A glutamine on one helix of the target, a bacterial ABM domain-containing protein, meets both CDR1 and CDR3 of the starting nanobody, while CDR2 reaches across to the neighbouring strands.

Target: MIQISGTIKLGRTIDAATRKAIVEMVRASRAEDGCLDYTFASDIADPDTLILFERWRDRAALDAHGQSEHMAEFQKVMAANPPQSRDLRIYETDDGQPLG

Starting binder: EVQLVESGGGLVQPGGSLRLSCAASGFTLSTYPVSWVRQAPGKGLEWIGRIGGYGFTDYNPSLKSLVTISRDNSKNTLYLQMNSLRAEDTATYYCARFDAKKKVMDYWGQGTTVTVSS

Backbone model:
């Protein structure tokens, strides 16, 4: 299982076009074979920072995601209004155990 | 059009090091897994390793200690660093792009020749 997670600092308040592109990316990514999780969230303490959380079954699923049409469309939108910075990490790991 | 062009081959002495380049055009390297593959004279193809779109590297276990694959996205170029070269490393070295939807290597470079000889 592959996890990608971290933060994306926008450096500005998210606009409607960017919000729409994110929703479309999330919905299309969640529909992919081998997508276990795909979520963008806002940091409650810093709303102009996005939190990204992805889980993928294997490297093949992640490679297909990278070549998807929705990834290409998302990258075009983000290139028009790039974030200030990003700190994303990738982990190859197990499914974990429930905490609790 | 999609093209891959290898360079950096040549004559090198045993024990030496060499860095090969694979310049990509017509696509962005960070989108596709790309492999290094070699073919020694009179032999079949031998897979060396790959770098995926997300930066994961995988190596042929028999070569893992001798090679490093890296990528410079600003130049759309990937590299194969080879160390401690031996005569058996004499080969033509290719880079090849992987299409994850079709599950095939769809574009190959013309290759660059490395000769390890004293």
């Amino acid at each position: 299982m592959i996890q990608i997670s971290g933060t994306i600092k926008l450096g500005r308040t998210i606009d409607a076009a960017t919000r729409k592109a994110i929703v479309e990316m999330v919905r299309a990514s969640r529909a992919e074979d081998g997508c276990l999780d795909y979520t963008f969230a806002s940091d409650i303490a810093d709303p102009d920072t996005l939190i990204l959380f992805e889980r993928w079954r294997d490297r093949a699923a992640l490679d297909a995601h990278g070549q998807s049409e929705h990834m290409a469309e998302f990258q075009k939108v983000m290139a028009a209004n790039p974030p200030q910075s990003r700190d994303l990490r990738i982990y190859e790991t197990d499914d974990g155990q429930p905490l609790g | 059009e999609v093209q891959l062009v290898e360079s950096g081959g040549g004559l090198v002495q045993p024990g030496g090091s060499l860095r090969l380049s694979c310049a990509a055009s017509g696509f962005t390297l960070s989108t596709y897994p790309v492999s290094w593959v070699r073919q020694a004279p009179g032999k079949g193809l031998e897979w060396i390793g790959r770098i995926g779109g997300y930066g994961f590297t995988d190596y042929n276990p028999s070569l893992k200690s001798l090679v490093t694959i890296s990528r410079d996205n600003s130049k759309n170029t990937l590299y194969l660093q080879m160390n401690s070269l031996r005569a058996e490393d004499t080969a033509t070295y290719y880079c090849a792009r992987f299409d994850a939807k079709k599950k095939v290597m769809d574009y190959w470079g013309q290759g660059t020749t490395v000769t390890v000889s004293s």

Every structure here is computed, and every statement about binding is inferred from those models, with nothing measured. Numbering is sequential along each chain and follows no antibody scheme. Mutations are always in the binder and are made on the template, the best design so far.

## Positions 32 and 98

Tyr32 in CDR1 rests against target Gln67, and Phe98 in CDR3 makes a backbone hydrogen bond to it. What follows from Tyr32 to Asn with Phe98 to Leu?

Prediction: The modelled interaction gets much stronger, and this variant becomes the template. Leu98 keeps the backbone bond, while Asn32 hydrogen-bonds to target Gln67. Pairing two amides may help, though the mutations are not separated here.

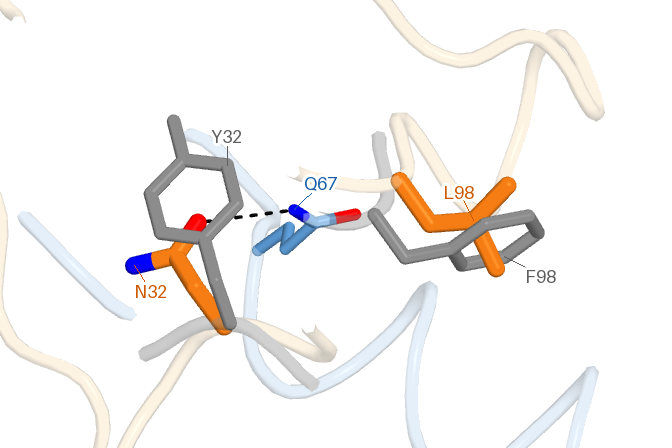
Tyr32 to Asn and Phe98 to Leu beside target Gln67, with old side chains gray, new ones orange and target residues blue. In every panel, a dashed line is a polar contact in that particular model; the text goes by what most predictions agree on, which may be fewer bonds.

## Positions 56 and 100

Phe56 in CDR2 lies against target Ile2, Arg59, Ile90 and Glu92; Ala100 in CDR3 meets target Asp63, Ala64 and Gln67. How does Phe56 to Trp with Ala100 to Pro fare?

Prediction: The pair is predicted to impair binding greatly. No reliable pose emerges, so contacts cannot explain why.

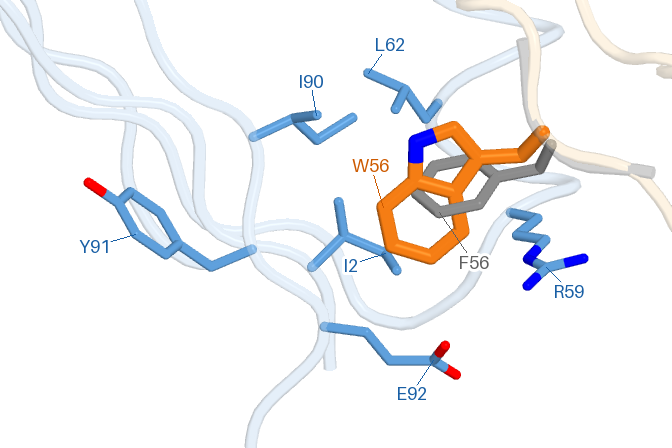
Phe56 to Trp near target Ile2, Arg59, Ile90 and Glu92.

## Positions 33 and 56

Pro33 in CDR1 touches target Asp63 and Gln67, and Phe56 covers target Ile2 and Ile90. What about Pro33 to Asn with Phe56 to Asn?

Prediction: Modelled binding is far weaker, with no dependable placement. A small amide may cover the isoleucines poorly, but either mutation could be responsible.

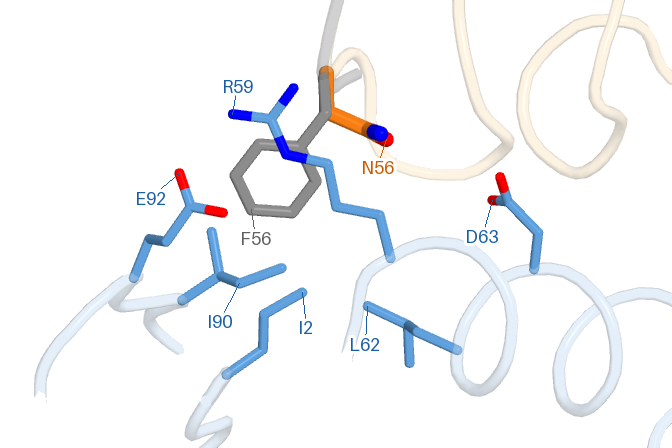
Phe56 to Asn, overlaid on the template's pose, near target Ile2, Arg59 and Ile90.

## Positions 52 and 58

In CDR2, Gly52 grazes target Asp63, and Asp58 forms a salt bridge with target Arg59. What do Gly52 to Arg and Asp58 to Glu do?

Prediction: They are expected to impair binding severely. The pose is uncertain; arginine may simply not fit where glycine sits.

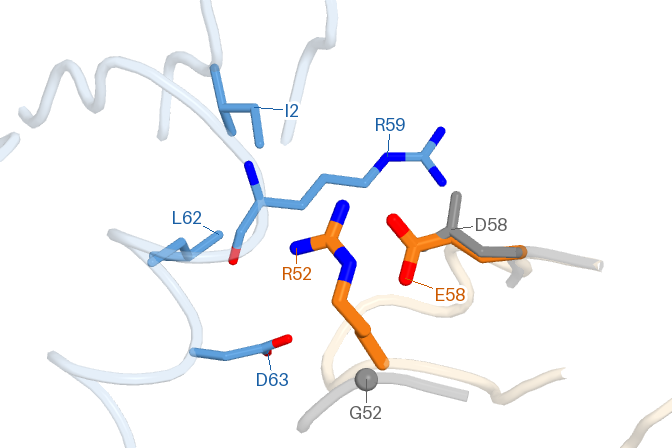
Gly52 to Arg and Asp58 to Glu, overlaid on the template's pose, near target Arg59 and Asp63.

## Position 33

The Pro33 ring sits against target Asp63 and Gln67. What happens with Pro33 to Ala?

Prediction: The modelled interaction gets much weaker. Ala33 only brushes target Asp63, and binder Gly53 loses its backbone hydrogen bond to that residue. The ring probably supports this pose.

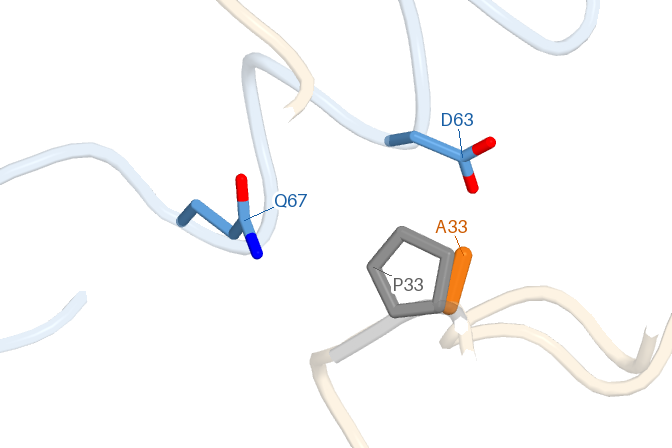
Pro33 to Ala beside target Asp63 and Gln67.

## Positions 28 and 32

Thr28 in CDR1 has no lasting target contact, while Asn32 hydrogen-bonds to target Gln67. How does Thr28 to Pro with Asn32 to Tyr compare?

Prediction: This combination is predicted to impair binding. Pro28 stays off the target, and Tyr32 touches target Gln67 without the hydrogen bond, a plausible cause.

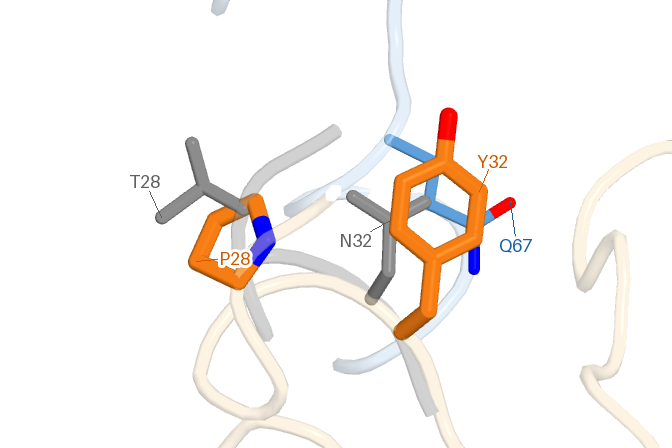
Thr28 to Pro and Asn32 to Tyr, with target Gln67.

## Position 99

Asp99 in CDR3 skims target Gln67. What is the effect of Asp99 to Asn?

Prediction: Computed binding is essentially unchanged, and the template stays. Asn99 is equally peripheral, suggesting that the charge matters little.

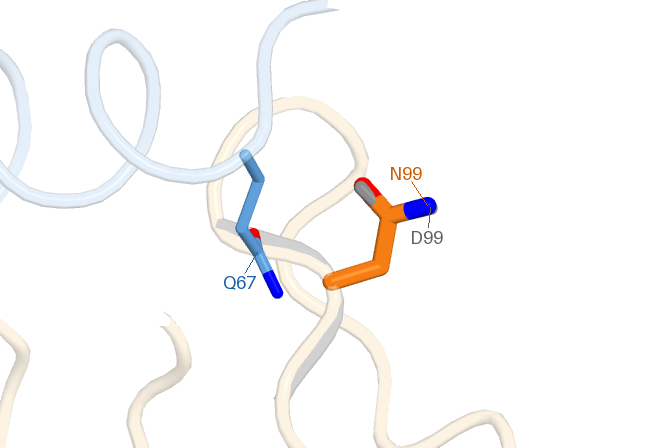
Asp99 to Asn near target Gln67.

## Positions 33 and 53

Pro33 contacts target Asp63 and Gln67, and Gly53 in CDR2 makes a backbone hydrogen bond to that aspartate. What comes of Pro33 to Ala with Gly53 to Leu?

Prediction: The pair is predicted to improve binding, and both mutations enter the template. The pose shifts, and Leu53 nestles against target Leu62, His65, Gly66 and Met71, while binder Thr31 gains a hydrogen bond to the target Gly66 backbone. Since Ala33 alone is unfavorable, leucine's nonpolar packing probably supplies the gain.

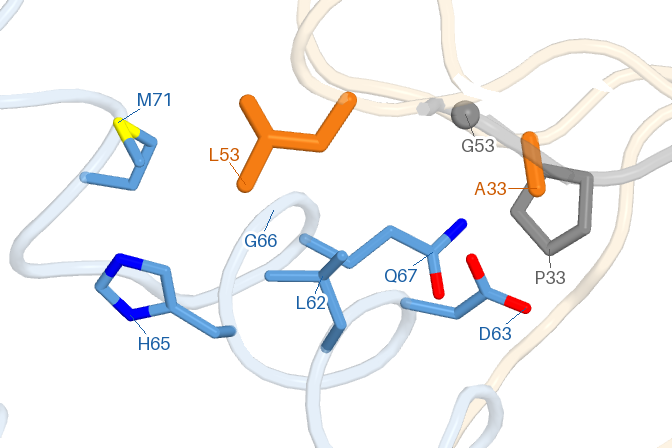
Gly53 to Leu and Pro33 to Ala near target Leu62, Asp63, Gly66 and Met71.

## Positions 98 and 100

Leu98 and Ala100 both touch target Asp63 and make backbone hydrogen bonds to target Gln67. What do Leu98 to Gln and Ala100 to His bring?

Prediction: The modelled interaction gets weaker. In a different pose, Gln98 loses steady contact, and His100 hydrogen-bonds to target Arg59 and touches target Ile90. These contacts apparently cannot replace the old grip on the helix.

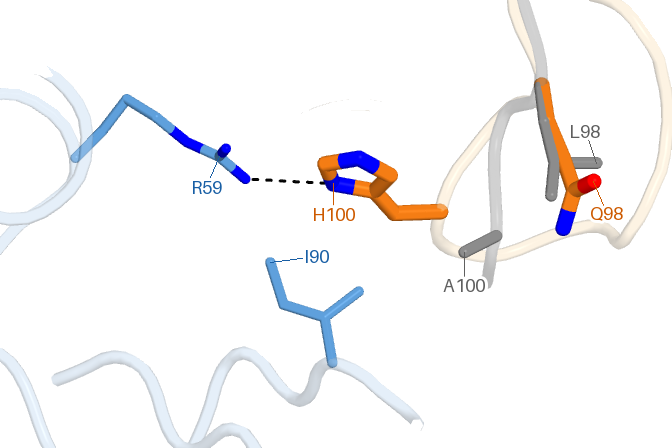
Leu98 to Gln and Ala100 to His near target Arg59 and Ile90, with the template overlaid on the new pose.

## Threonine at 53

Leu53 lies against target Leu62, His65, Gly66 and Met71. How does Leu53 to Thr fare?

Prediction: A large loss of binding is predicted. Thr53 hydrogen-bonds to target Asp63 but retains only Leu62 from that patch, probably being too short and polar to cover it.

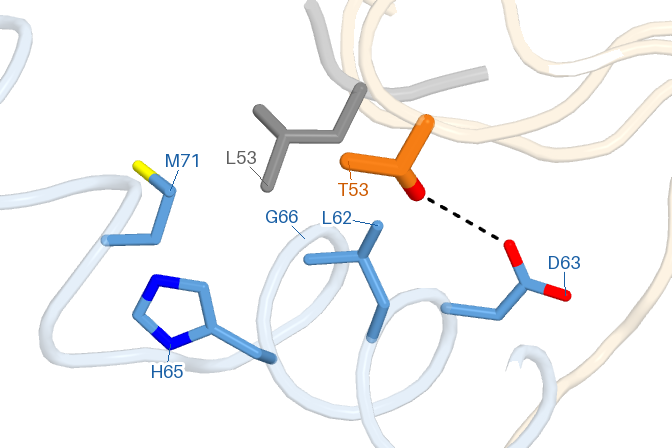
Leu53 to Thr near target Leu62, Asp63 and Met71.

## Positions 50 and 98

Arg50 in CDR2 forms a salt bridge with target Asp63 and lies against the like-charged target Arg59; Leu98 meets target Asp63 and Gln67. What about Arg50 to Glu with Leu98 to Tyr?

Prediction: The modelled interaction weakens sharply. Without a trustworthy pose, the contacts offer no explanation, and neither mutation can be singled out.

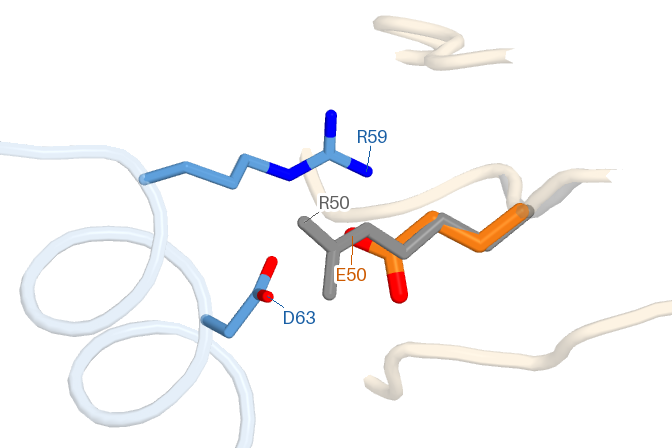
Arg50 to Glu, overlaid on the template's pose, near target Arg59 and Asp63.

## Position 28

Thr28 makes no persistent contact with the target. What does Thr28 to Pro do alone?

Prediction: It is predicted to improve binding and joins the template. Pro28 also stays clear, and binder Arg50 loses its salt bridge to target Asp63, so contacts do not explain the gain. Proline might stiffen CDR1.

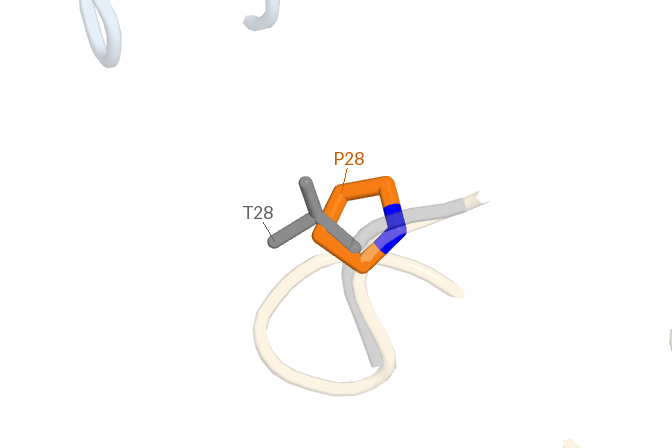
Thr28 to Pro, with no target residue near enough to draw.

## Positions 31 and 97

Thr31 hydrogen-bonds to the target Gly66 backbone and touches target Met71 and Gln75; Arg97 in CDR3 grazes target Gln67. What follows from Thr31 to Lys with Arg97 to Lys?

Prediction: Computed binding falls steeply, leaving no credible pose. A long, charged lysine may not suit threonine's niche, though position 97 could contribute.

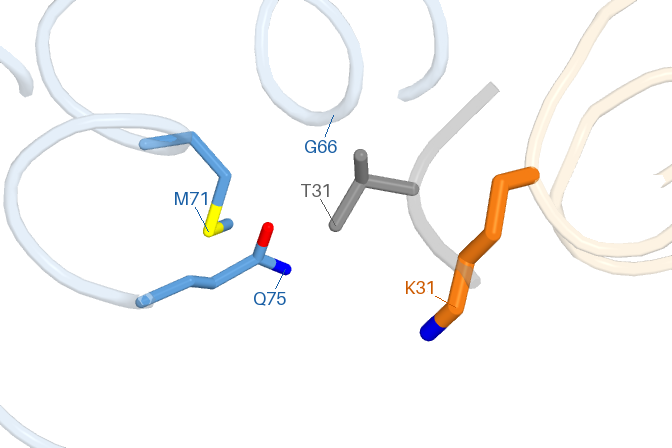
Thr31 to Lys near target Gly66, Met71 and Gln75.

## Isoleucine at 53

Leu53 now contacts target Leu62, Gly66 and Met71. How does Leu53 to Ile compare?

Prediction: The modelled interaction gets weaker. Of those target residues, Ile53 reaches only Leu62, suggesting that branching near the backbone fits less well.

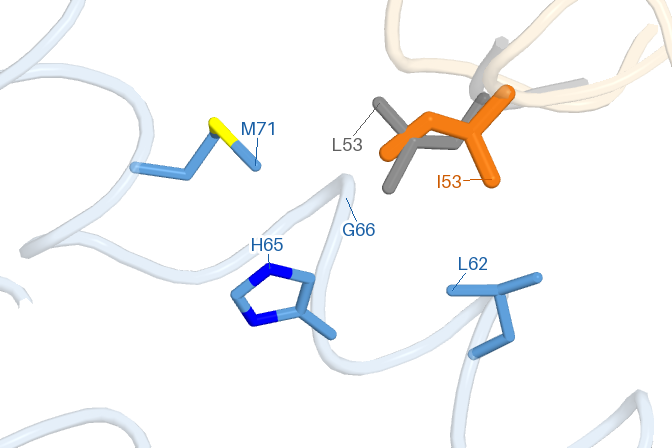
Leu53 to Ile near target Leu62, Gly66 and Met71.

## Position 32

Asn32 touches and hydrogen-bonds to target Gln67. What does Asn32 to Tyr do alone?

Prediction: It is expected to impair binding. Tyr32 keeps the contact but loses the hydrogen bond, which supports a role for the amide pairing.

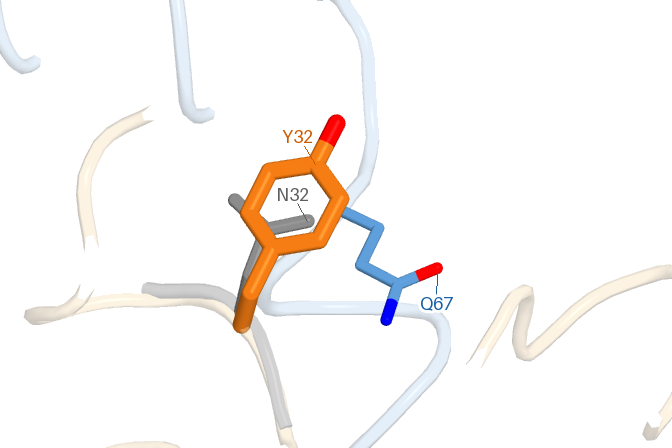
Asn32 to Tyr beside target Gln67.

## Charges at 56 and 100

Phe56 spans target Ile2, Arg59, Ile90 and Glu92, and Ala100 adjoins target Asp63, Ala64 and Gln67. What happens with Phe56 to Lys and Ala100 to Asp?

Prediction: Modelled binding becomes far weaker, and the binder cannot be placed reliably. Lost aromatic packing or repulsion from target Asp63 could be responsible.

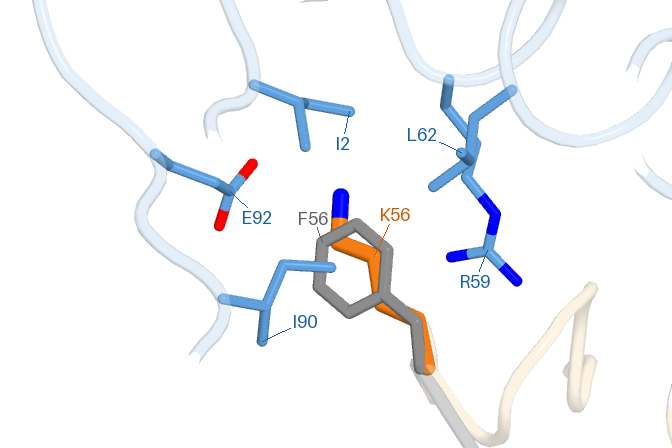
Phe56 to Lys, overlaid on the template's pose, near target Ile2, Arg59, Ile90 and Glu92.

## Positions 53 and 97

Leu53 covers target Leu62, Gly66 and Met71, while Arg97 hardly reaches target Gln67. What comes of Leu53 to Thr with Arg97 to Leu?

Prediction: Together they are predicted to impair binding greatly. Leu97 remains marginal, and Thr53 holds only target Leu62. Threonine's earlier result suggests that it could account for the loss.

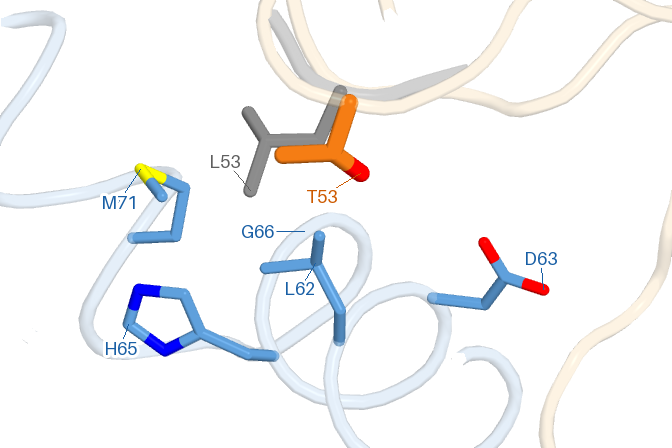
Leu53 to Thr near target Leu62, Gly66 and Met71.

## Tyrosine at 53

With Leu53 against target Leu62, Gly66 and Met71, what is the effect of Leu53 to Tyr?

Prediction: The modelled interaction gets much weaker. Tyr53 touches the same patch plus target His65, but binder Tyr54 leaves target Leu62, and binder Phe56 loses its backbone hydrogen bond to target Arg59. The larger ring probably displaces its neighbours.

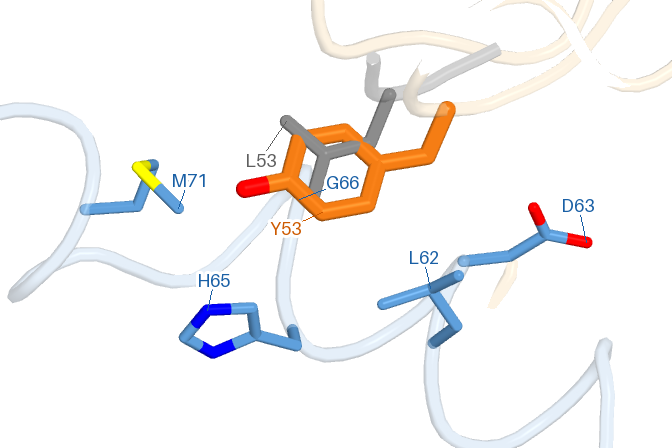
Leu53 to Tyr near target Leu62, His65, Gly66 and Met71.

## What this target wants

The best design is the variant made by Thr28 to Pro alone, which also inherits Tyr32 to Asn, Pro33 to Ala, Gly53 to Leu and Phe98 to Leu. It is predicted to bind far better than the start, with moderate confidence in its interface.

Final binder: EVQLVESGGGLVQPGGSLRLSCAASGFPLSTNAVSWVRQAPGKGLEWIGRIGLYGFTDYNPSLKSLVTISRDNSKNTLYLQMNSLRAEDTATYYCARLDAKKKVMDYWGQGTTVTVSS

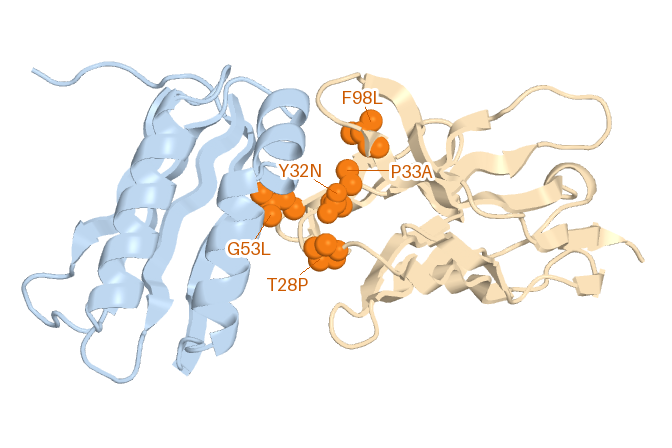
The final complex, with the target pale blue, the binder pale orange and side chains that differ from the start as orange spheres.

The predictions favor hydrogen bonds around target Gln67: an amide at binder position 32, and backbone bonds involving binder Leu98 and Ala100. Nearby, the binder's small, polar Thr31 bonds to the target Gly66 backbone.

They also favor fitted nonpolar packing from CDR2. Leucine at 53 suits target Leu62, Gly66 and Met71 better than threonine, isoleucine or tyrosine does. Aromatic residues cover the strands, with binder Tyr54 on target Ile4 and Glu54, and binder Phe56 on target Ile2 and Ile90, although neither is tested alone. Away from the interface, proline is favored at binder position 28.

The models argue against tyrosine at 32, and against alanine at 33 while 53 is still glycine. Bulkier or newly charged residues at 31, 52 and 100, charge reversal at 50 and replacement of Phe56 also look risky, though that evidence comes only from paired mutations.